A binding site that mixes polar loops with hydrophobic side chains poses a double chemical problem. Polar groups that lose their water need new hydrogen-bond partners, while nonpolar surfaces need a cover of matching shape. Here an antibody Fv meets that problem on a BspA family leucine-rich repeat surface protein from Helicobacter.

Target sequence: MKHKPTNVFELKELVRNEKINLGDIDTSNVGSFGLLFQNSTRKDFSGIETWDTSNVTYMVGTFSGAKHFNQDISS

Starting Fv: VH: QITLKESGPTLVKPTQTLTLTCTFSGFSFSKGVLGISWIRQPPGKALEWLASIHSNDKKYNNPSLKSRLTVTKDTSKNQVVLTMTNMDPVDTATYYCARRENTIFSPKEFDVWGQGTLVTVSS VL: DIQMTQSPSSLSTSVGDRVTITCRASQGISNLLAWYQQKPGKAPKLLIYAAYRLQSGVASRFSGSGSGTDFTFTISSLQPEDVATYFCQQRKGNLFTFGQGTKLEIK

In silico complex, binder last:
């Protein structure tokens, strides 16, 4: 994986860049996904199914207002 | 179907090292976002988490026991191995292995368990 | 370290009754709390995760609530097959602590 953020702020910066494939992000050291994709205009969410969220303790509003979030990644 | 099964000795003597193997089927540890954990339960008492190993090789040990515990994996054999040193009669318990999925929408809790194996520590 | 205190330690009630079990953490733990059912000679079964979310395949009579330090598990209408011991379990990152359990019986 090309990107290894260590906090939600670094991760937010990465996911706002729509040229970055979500599958290239190693999330295993991120503890929060709070408002991560809030109001996001990102159209391609592929690769998110590979995210390691074992250290994530807070996920409130992760996809709040994400206009194009319609991926088949439901649990 | 997804299964986990604990194997190893059922009787060990004080001071000996216990080695338990968790063998699993129905999923690939190397291709998933997963954790395998060891959890024990003394007769009639609460469960106690011991150690975990994740698909990305991260390992976590219960701080109260960390010097006694080693967890390793062999993904080619679908196995996770627990080693616990300096066994004592108070370590008599049923030992379980359990799985958790660590993906974005998973429970991230122990959703699949082995049947458990009773280990008695007695001289 | 985090201690989980469960109450009551045992409970005897009638089929159809509402059952409430509580779990208190010694320090704040967000909503990362699970509830398990364990029958004699069996491994625990996950019922509730994230304090209130029902695990797939679990009956809707089971529910959970709470956050921070105080958490509640409820069976809305007790059934005969619900005779078991119930445990809460907290998670702080990748570290886990279990409550001592509540033994539920039908009188």

All structures and outcomes are computed rather than measured, with each mutation's effect inferred from how a structure prediction model rates the interface. Numbering is sequential along each chain. Binder residues are marked heavy or light, and each round mutates the parent sequence, the best design so far.

## Round 1: heavy 58, 103 and 105

Heavy K58P/T103A/F105W gives a large predicted loss. In the parent sequence, heavy Lys58 hydrogen-bonds to target Ser28 and Asn29, the heavy Thr103 backbone bonds to target Thr53, and heavy Phe105 rests against target Phe69 and Ile73. Proline cannot replace lysine's donor group, and tryptophan needs more room. Either could matter, but the model cannot place the variant reliably.

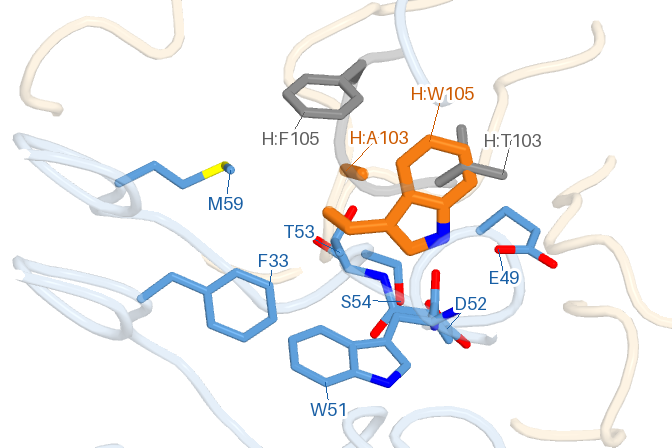
Heavy T103A/F105W on the parent pose near target Trp51 to Ser54, with old side chains gray, new ones orange and target residues blue. Dashes in these pictures mark polar contacts in a single prediction; the text counts only contacts that most of the models share.

## Round 2: heavy 33, 102 and 103

Heavy V33I/N102G/T103S scores far below the parent sequence. Heavy Val33 lies against target Thr50 and Asp52, while heavy Asn102 and Thr103 hold target Thr53 through their backbones. Glycine keeps those backbone atoms, but its flexibility may loosen CDR-H3. With no dependable pose, this remains an inference.

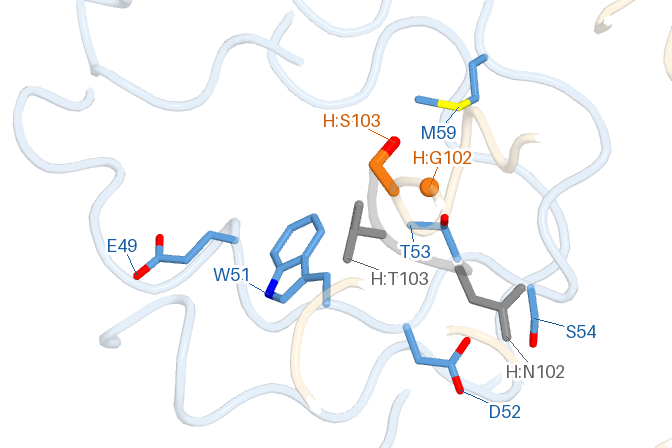
Heavy N102G/T103S on the parent pose, beside target Asp52, Thr53 and Ser54.

## Round 3: heavy 56 and 104, light 32

With heavy N56H/I104Q and light L32F, predicted affinity is much lower. Heavy Ile104 normally sits among target Phe33, Ile48, Thr53, Met59 and Phe63, a mostly nonpolar setting where burying glutamine's amide is probably costly. However, the new pose is uncertain, and the other mutations put at risk the heavy Asn56 bond to target Asp52 and the light Leu32 contact with target Thr57.

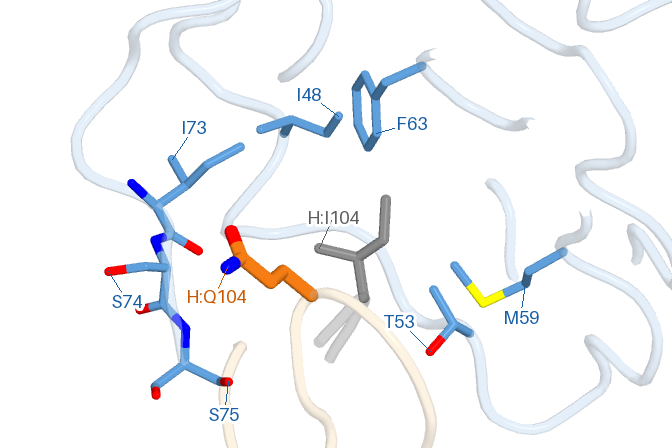
Heavy I104Q on the parent pose, among target Ile48, Met59 and Phe63.

## Round 4: heavy 103, light 32 and 95

Heavy T103S with light L32G/L95I makes the modelled interaction much weaker. Glycine removes the light-chain side chain that covers target Thr57, and serine lacks a methyl branch that may help shape CDR-H3. Light Leu95 has no consistent target contact to lose. No clear pose emerges to separate these effects.

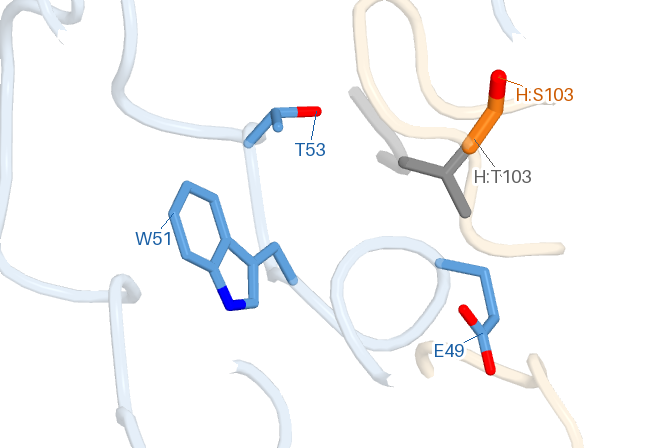
Heavy T103S near target Glu49, Trp51 and Thr53.

## Round 5: light 92

Light K92Q brings a predicted gain and is carried forward. Neither lysine nor glutamine at this CDR-L3 position keeps in contact with the target. The mutation removes a positive charge, but the contacts do not explain the gain.

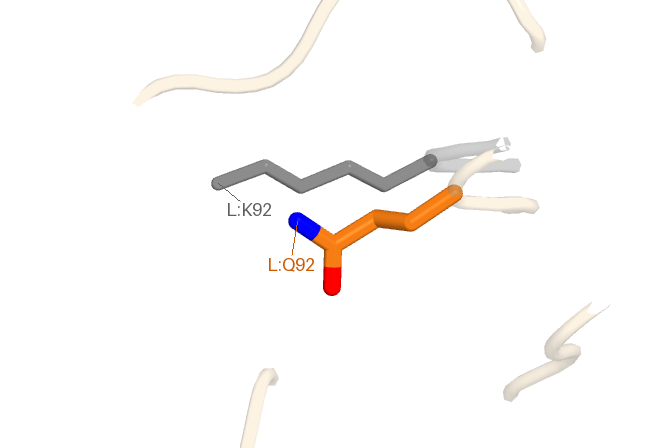
Light K92Q, with no target residue close enough to draw.

## Round 6: heavy 33 and 105, light 32

Heavy V33P/F105L with light L32N is far less likely to bind, by the model. All three original side chains touch the target. Proline constrains CDR-H1, leucine offers target Phe69 and Ile73 less surface, and asparagine puts a polar group beside target Thr57. The variant cannot be placed with confidence, so the cause is unresolved.

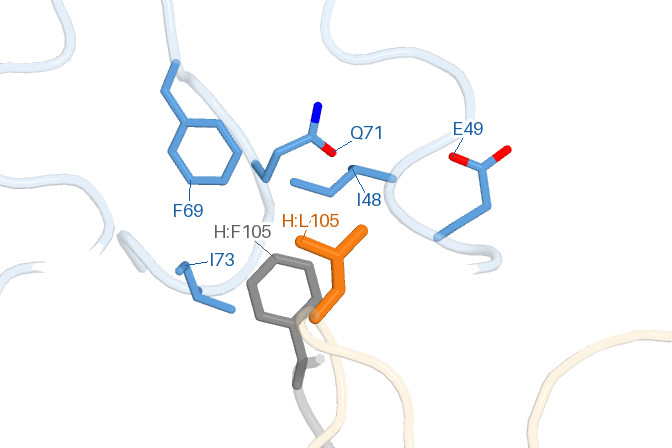
Heavy F105L near target Ile48, Phe69 and Ile73.

## Round 7: light 30

Light S30R lowers predicted affinity. Serine makes no lasting contact, whereas arginine lies against target Thr57 and Tyr58 and hydrogen-bonds to the backbone of the former. The added contacts do not account for the loss: touching more of the target need not improve a design.

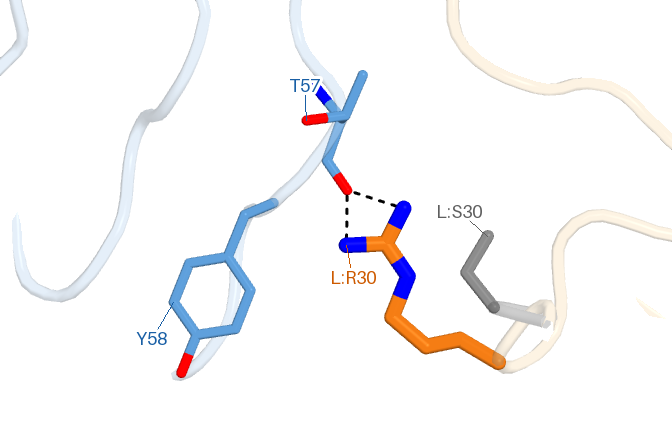
Light S30R beside target Thr57 and Tyr58, with the old binder overlaid on the new pose.

## Round 8: heavy 100 and 105, light 94

A large predicted loss follows heavy R100S/F105Y with light N94Y. In the parent sequence, heavy Arg100 bonds to the backbone of target Ser54, and light Asn94 bonds to target Ser54 and Asn55. Serine may be too short, and tyrosine too bulky, to preserve this network. Heavy Tyr105 also adds a hydroxyl near nonpolar target residues, though no reliable pose is available to test these ideas.

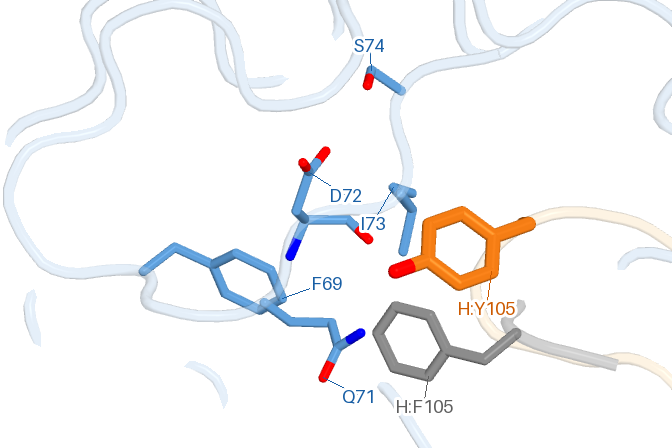
Heavy F105Y on the parent pose, near target Phe69, Gln71 and Ile73.

## Round 9: heavy 33 and 102, light 32

Heavy V33P/N102I with light L32N scores above the parent sequence, and all three mutations are kept. Heavy Pro33 retains the contacts with target Thr50 and Asp52. Heavy Ile102 preserves the backbone bonds to target Thr53 and now leans on target Asp52, while heavy Phe105 reaches target Ile48. Against this, light Asn32 has no steady contact, and heavy Asn56, Lys58 and Thr103 lose hydrogen bonds.

Round 6 shares two of these mutations, so the difference lies in gaining heavy Ile102, keeping heavy Phe105, or both. Branched isoleucine plausibly steadies the loop backbone.

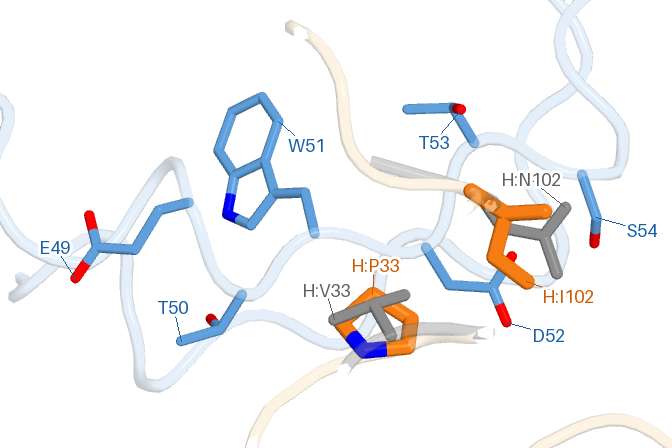
Heavy V33P/N102I beside target Thr50, Asp52 and Thr53.

## Round 10: heavy 54 and 106, light 30

Heavy H54N/S106A with light S30R weakens the modelled interaction. Light Arg30 again bonds to the target Thr57 backbone and meets target Tyr58. Heavy Asn54 only grazes target Asp52 and Ser54, and heavy position 106 has no regular contact before or after. Further contacts form elsewhere, leaving the loss unexplained.

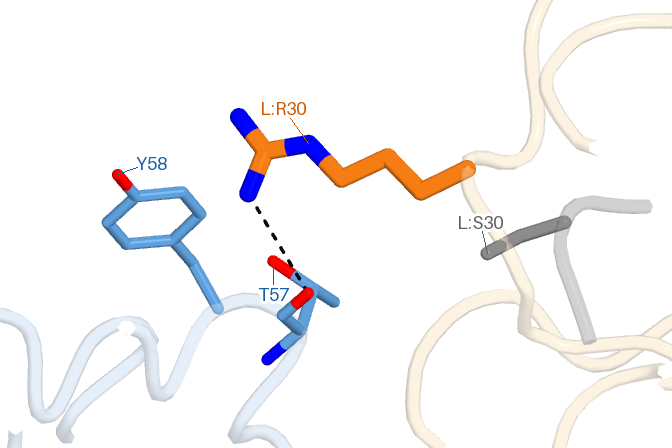
Light S30R next to target Thr57 and Tyr58.

## Round 11: heavy 54, light 30 and 31

For heavy H54N with light S30R/N31D, predicted affinity is higher, and this becomes the parent sequence. Light Arg30 bonds to target Thr57 and rests on target Tyr58. Heavy Asn56 and Lys58 regain their bonds to target Asp52 and Ser28, respectively.

Compared with round 10, this variant keeps heavy Ser106 and adds light Asp31. Neither steadily contacts the target, so any benefit is probably indirect. The aspartate might, for example, offset the neighbouring arginine's charge.

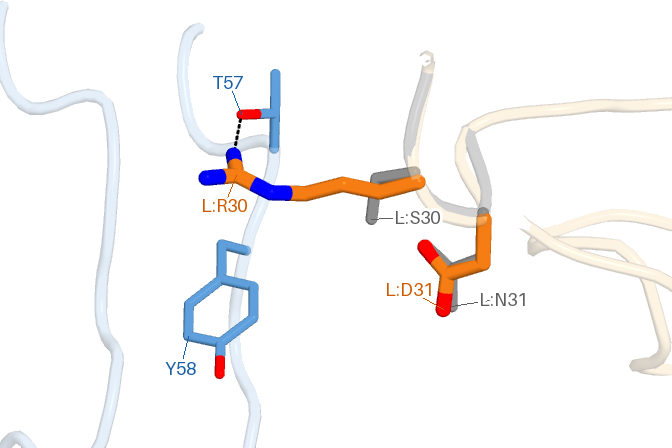
Light S30R/N31D near target Thr57 and Tyr58, with the old binder overlaid on the new pose.

## Round 12: heavy 34 and 105, light 53

Heavy L34G/F105L with light R53S scores far below the parent sequence. Heavy Phe105 covers target Phe63, Phe69 and Ile73, but leucine only brushes the last two. Light Arg30 also loses its bond to target Thr57. The other two positions have no regular target contact, although glycine at heavy 34 could undermine CDR-H1.

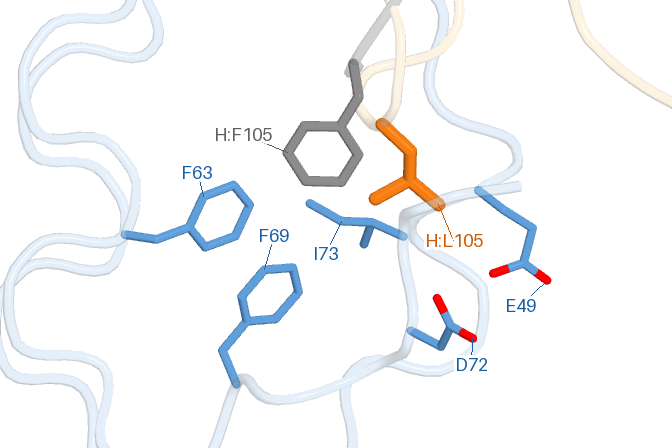
Heavy F105L among target Phe63, Phe69 and Ile73.

## Round 13: heavy 105 and 109, light 52

Heavy F105L/E109Y with light Y52T yields a predicted gain, and all three pass into the parent sequence. Heavy Leu105 keeps only the contact with target Ile73, and neither of the other positions engages the target steadily. Light Arg91 gains a bond to the target Ser54 backbone, while light Arg30 loses its bond to target Thr57.

Leucine is therefore tolerated here, which suggests that the losses in rounds 6 and 12 depend on its sequence context. No single mutation can take credit for the gain.

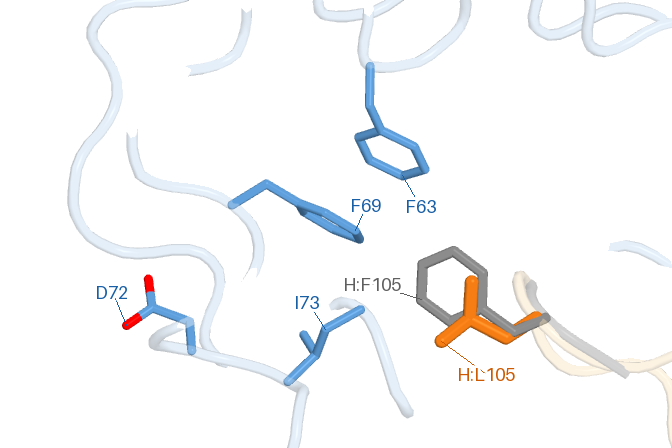
Heavy F105L beside target Phe63, Phe69 and Ile73.

## Round 14: heavy 105, light 91 and 93

Heavy L105H with light R91H/G93A sharply lowers predicted affinity. Light Arg91 bonds to the backbones of target Ser54 and Val56, a reach that histidine probably cannot match. Alanine may crowd the spot where light Gly93 skims that loop, and heavy His105 brings polarity toward target Ile73. The model finds no trustworthy pose.

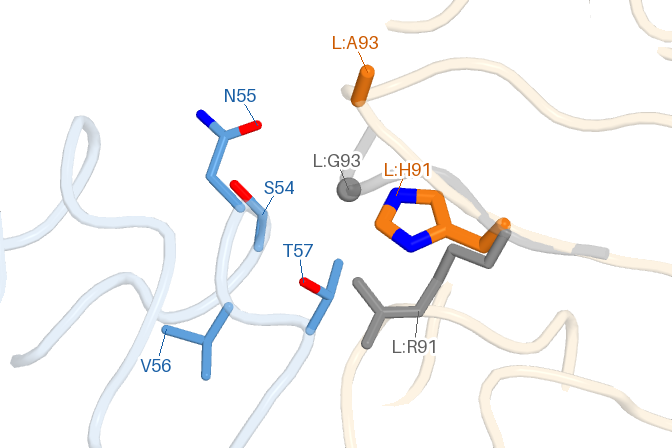
Light R91H/G93A on the parent pose, along target Ser54 to Thr57.

## Round 15: heavy 33 and 102, light 32

With heavy P33V/I102S and light N32I, the modelled interaction gets far weaker. Heavy Pro33 and Ile102 together cover target Thr50, Trp51, Asp52 and Ser54, and light Asn32 by now bonds to the target Thr57 backbone. Serine offers less packing surface, and an isoleucine side chain cannot hydrogen-bond. Both may contribute, but the new pose is too uncertain to tell.

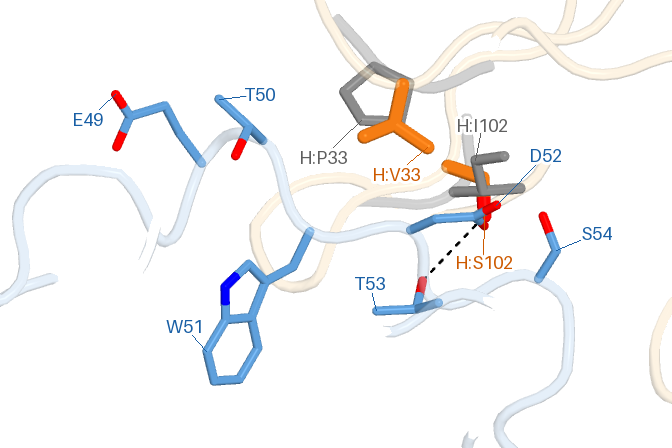
Heavy P33V/I102S near target Thr50 to Ser54.

## The design and its site

The best design overall comes from round 13, with predicted affinity far above the start and a confidently modelled interface.

Final Fv: VH: QITLKESGPTLVKPTQTLTLTCTFSGFSFSKGPLGISWIRQPPGKALEWLASINSNDKKYNNPSLKSRLTVTKDTSKNQVVLTMTNMDPVDTATYYCARREITILSPKYFDVWGQGTLVTVSS VL: DIQMTQSPSSLSTSVGDRVTITCRASQGIRDNLAWYQQKPGKAPKLLIYAATRLQSGVASRFSGSGSGTDFTFTISSLQPEDVATYFCQQRQGNLFTFGQGTKLEIK

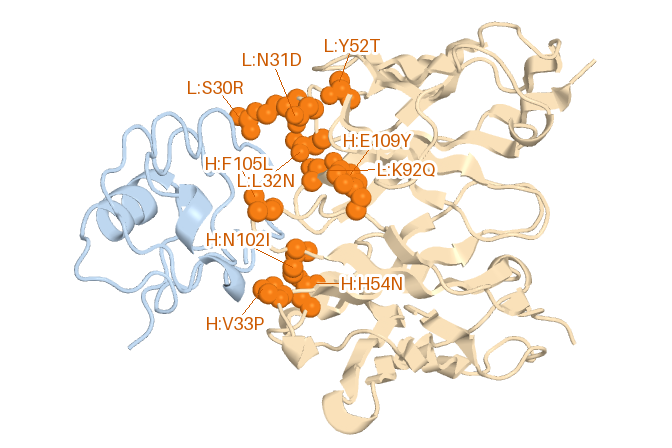
The whole final complex, with the target pale blue, the binder pale orange and side chains that differ from the start as orange spheres.

The predictions favor a hydrophobic CDR-H3 tip. Heavy Ile104 sits among target Phe33, Ile48, Trp51, Met59 and Phe63, with leucine or phenylalanine at heavy 105 against target Ile73. Heavy Ile102 and Thr103, both branched, present their backbones to target Thr53, which heavy Lys108 also holds, and compact heavy Pro33 covers target Thr50 to Asp52.

Around this core, the favored side chains are polar: heavy Asn56 for target Asp52, heavy Lys58 for target Ser28 and Asn29, and light Asn32, Arg91 and Asn94 for target Ser54 to Thr57. Glutamine at light 92 is the only predicted gain isolated to one mutation.

The predictions argue against polar replacements at the hydrophobic tip, new glycines in the contacting loops, and loss of the hydrogen-bond partners of target Ser54. These cautions come from combined mutations, so each is provisional.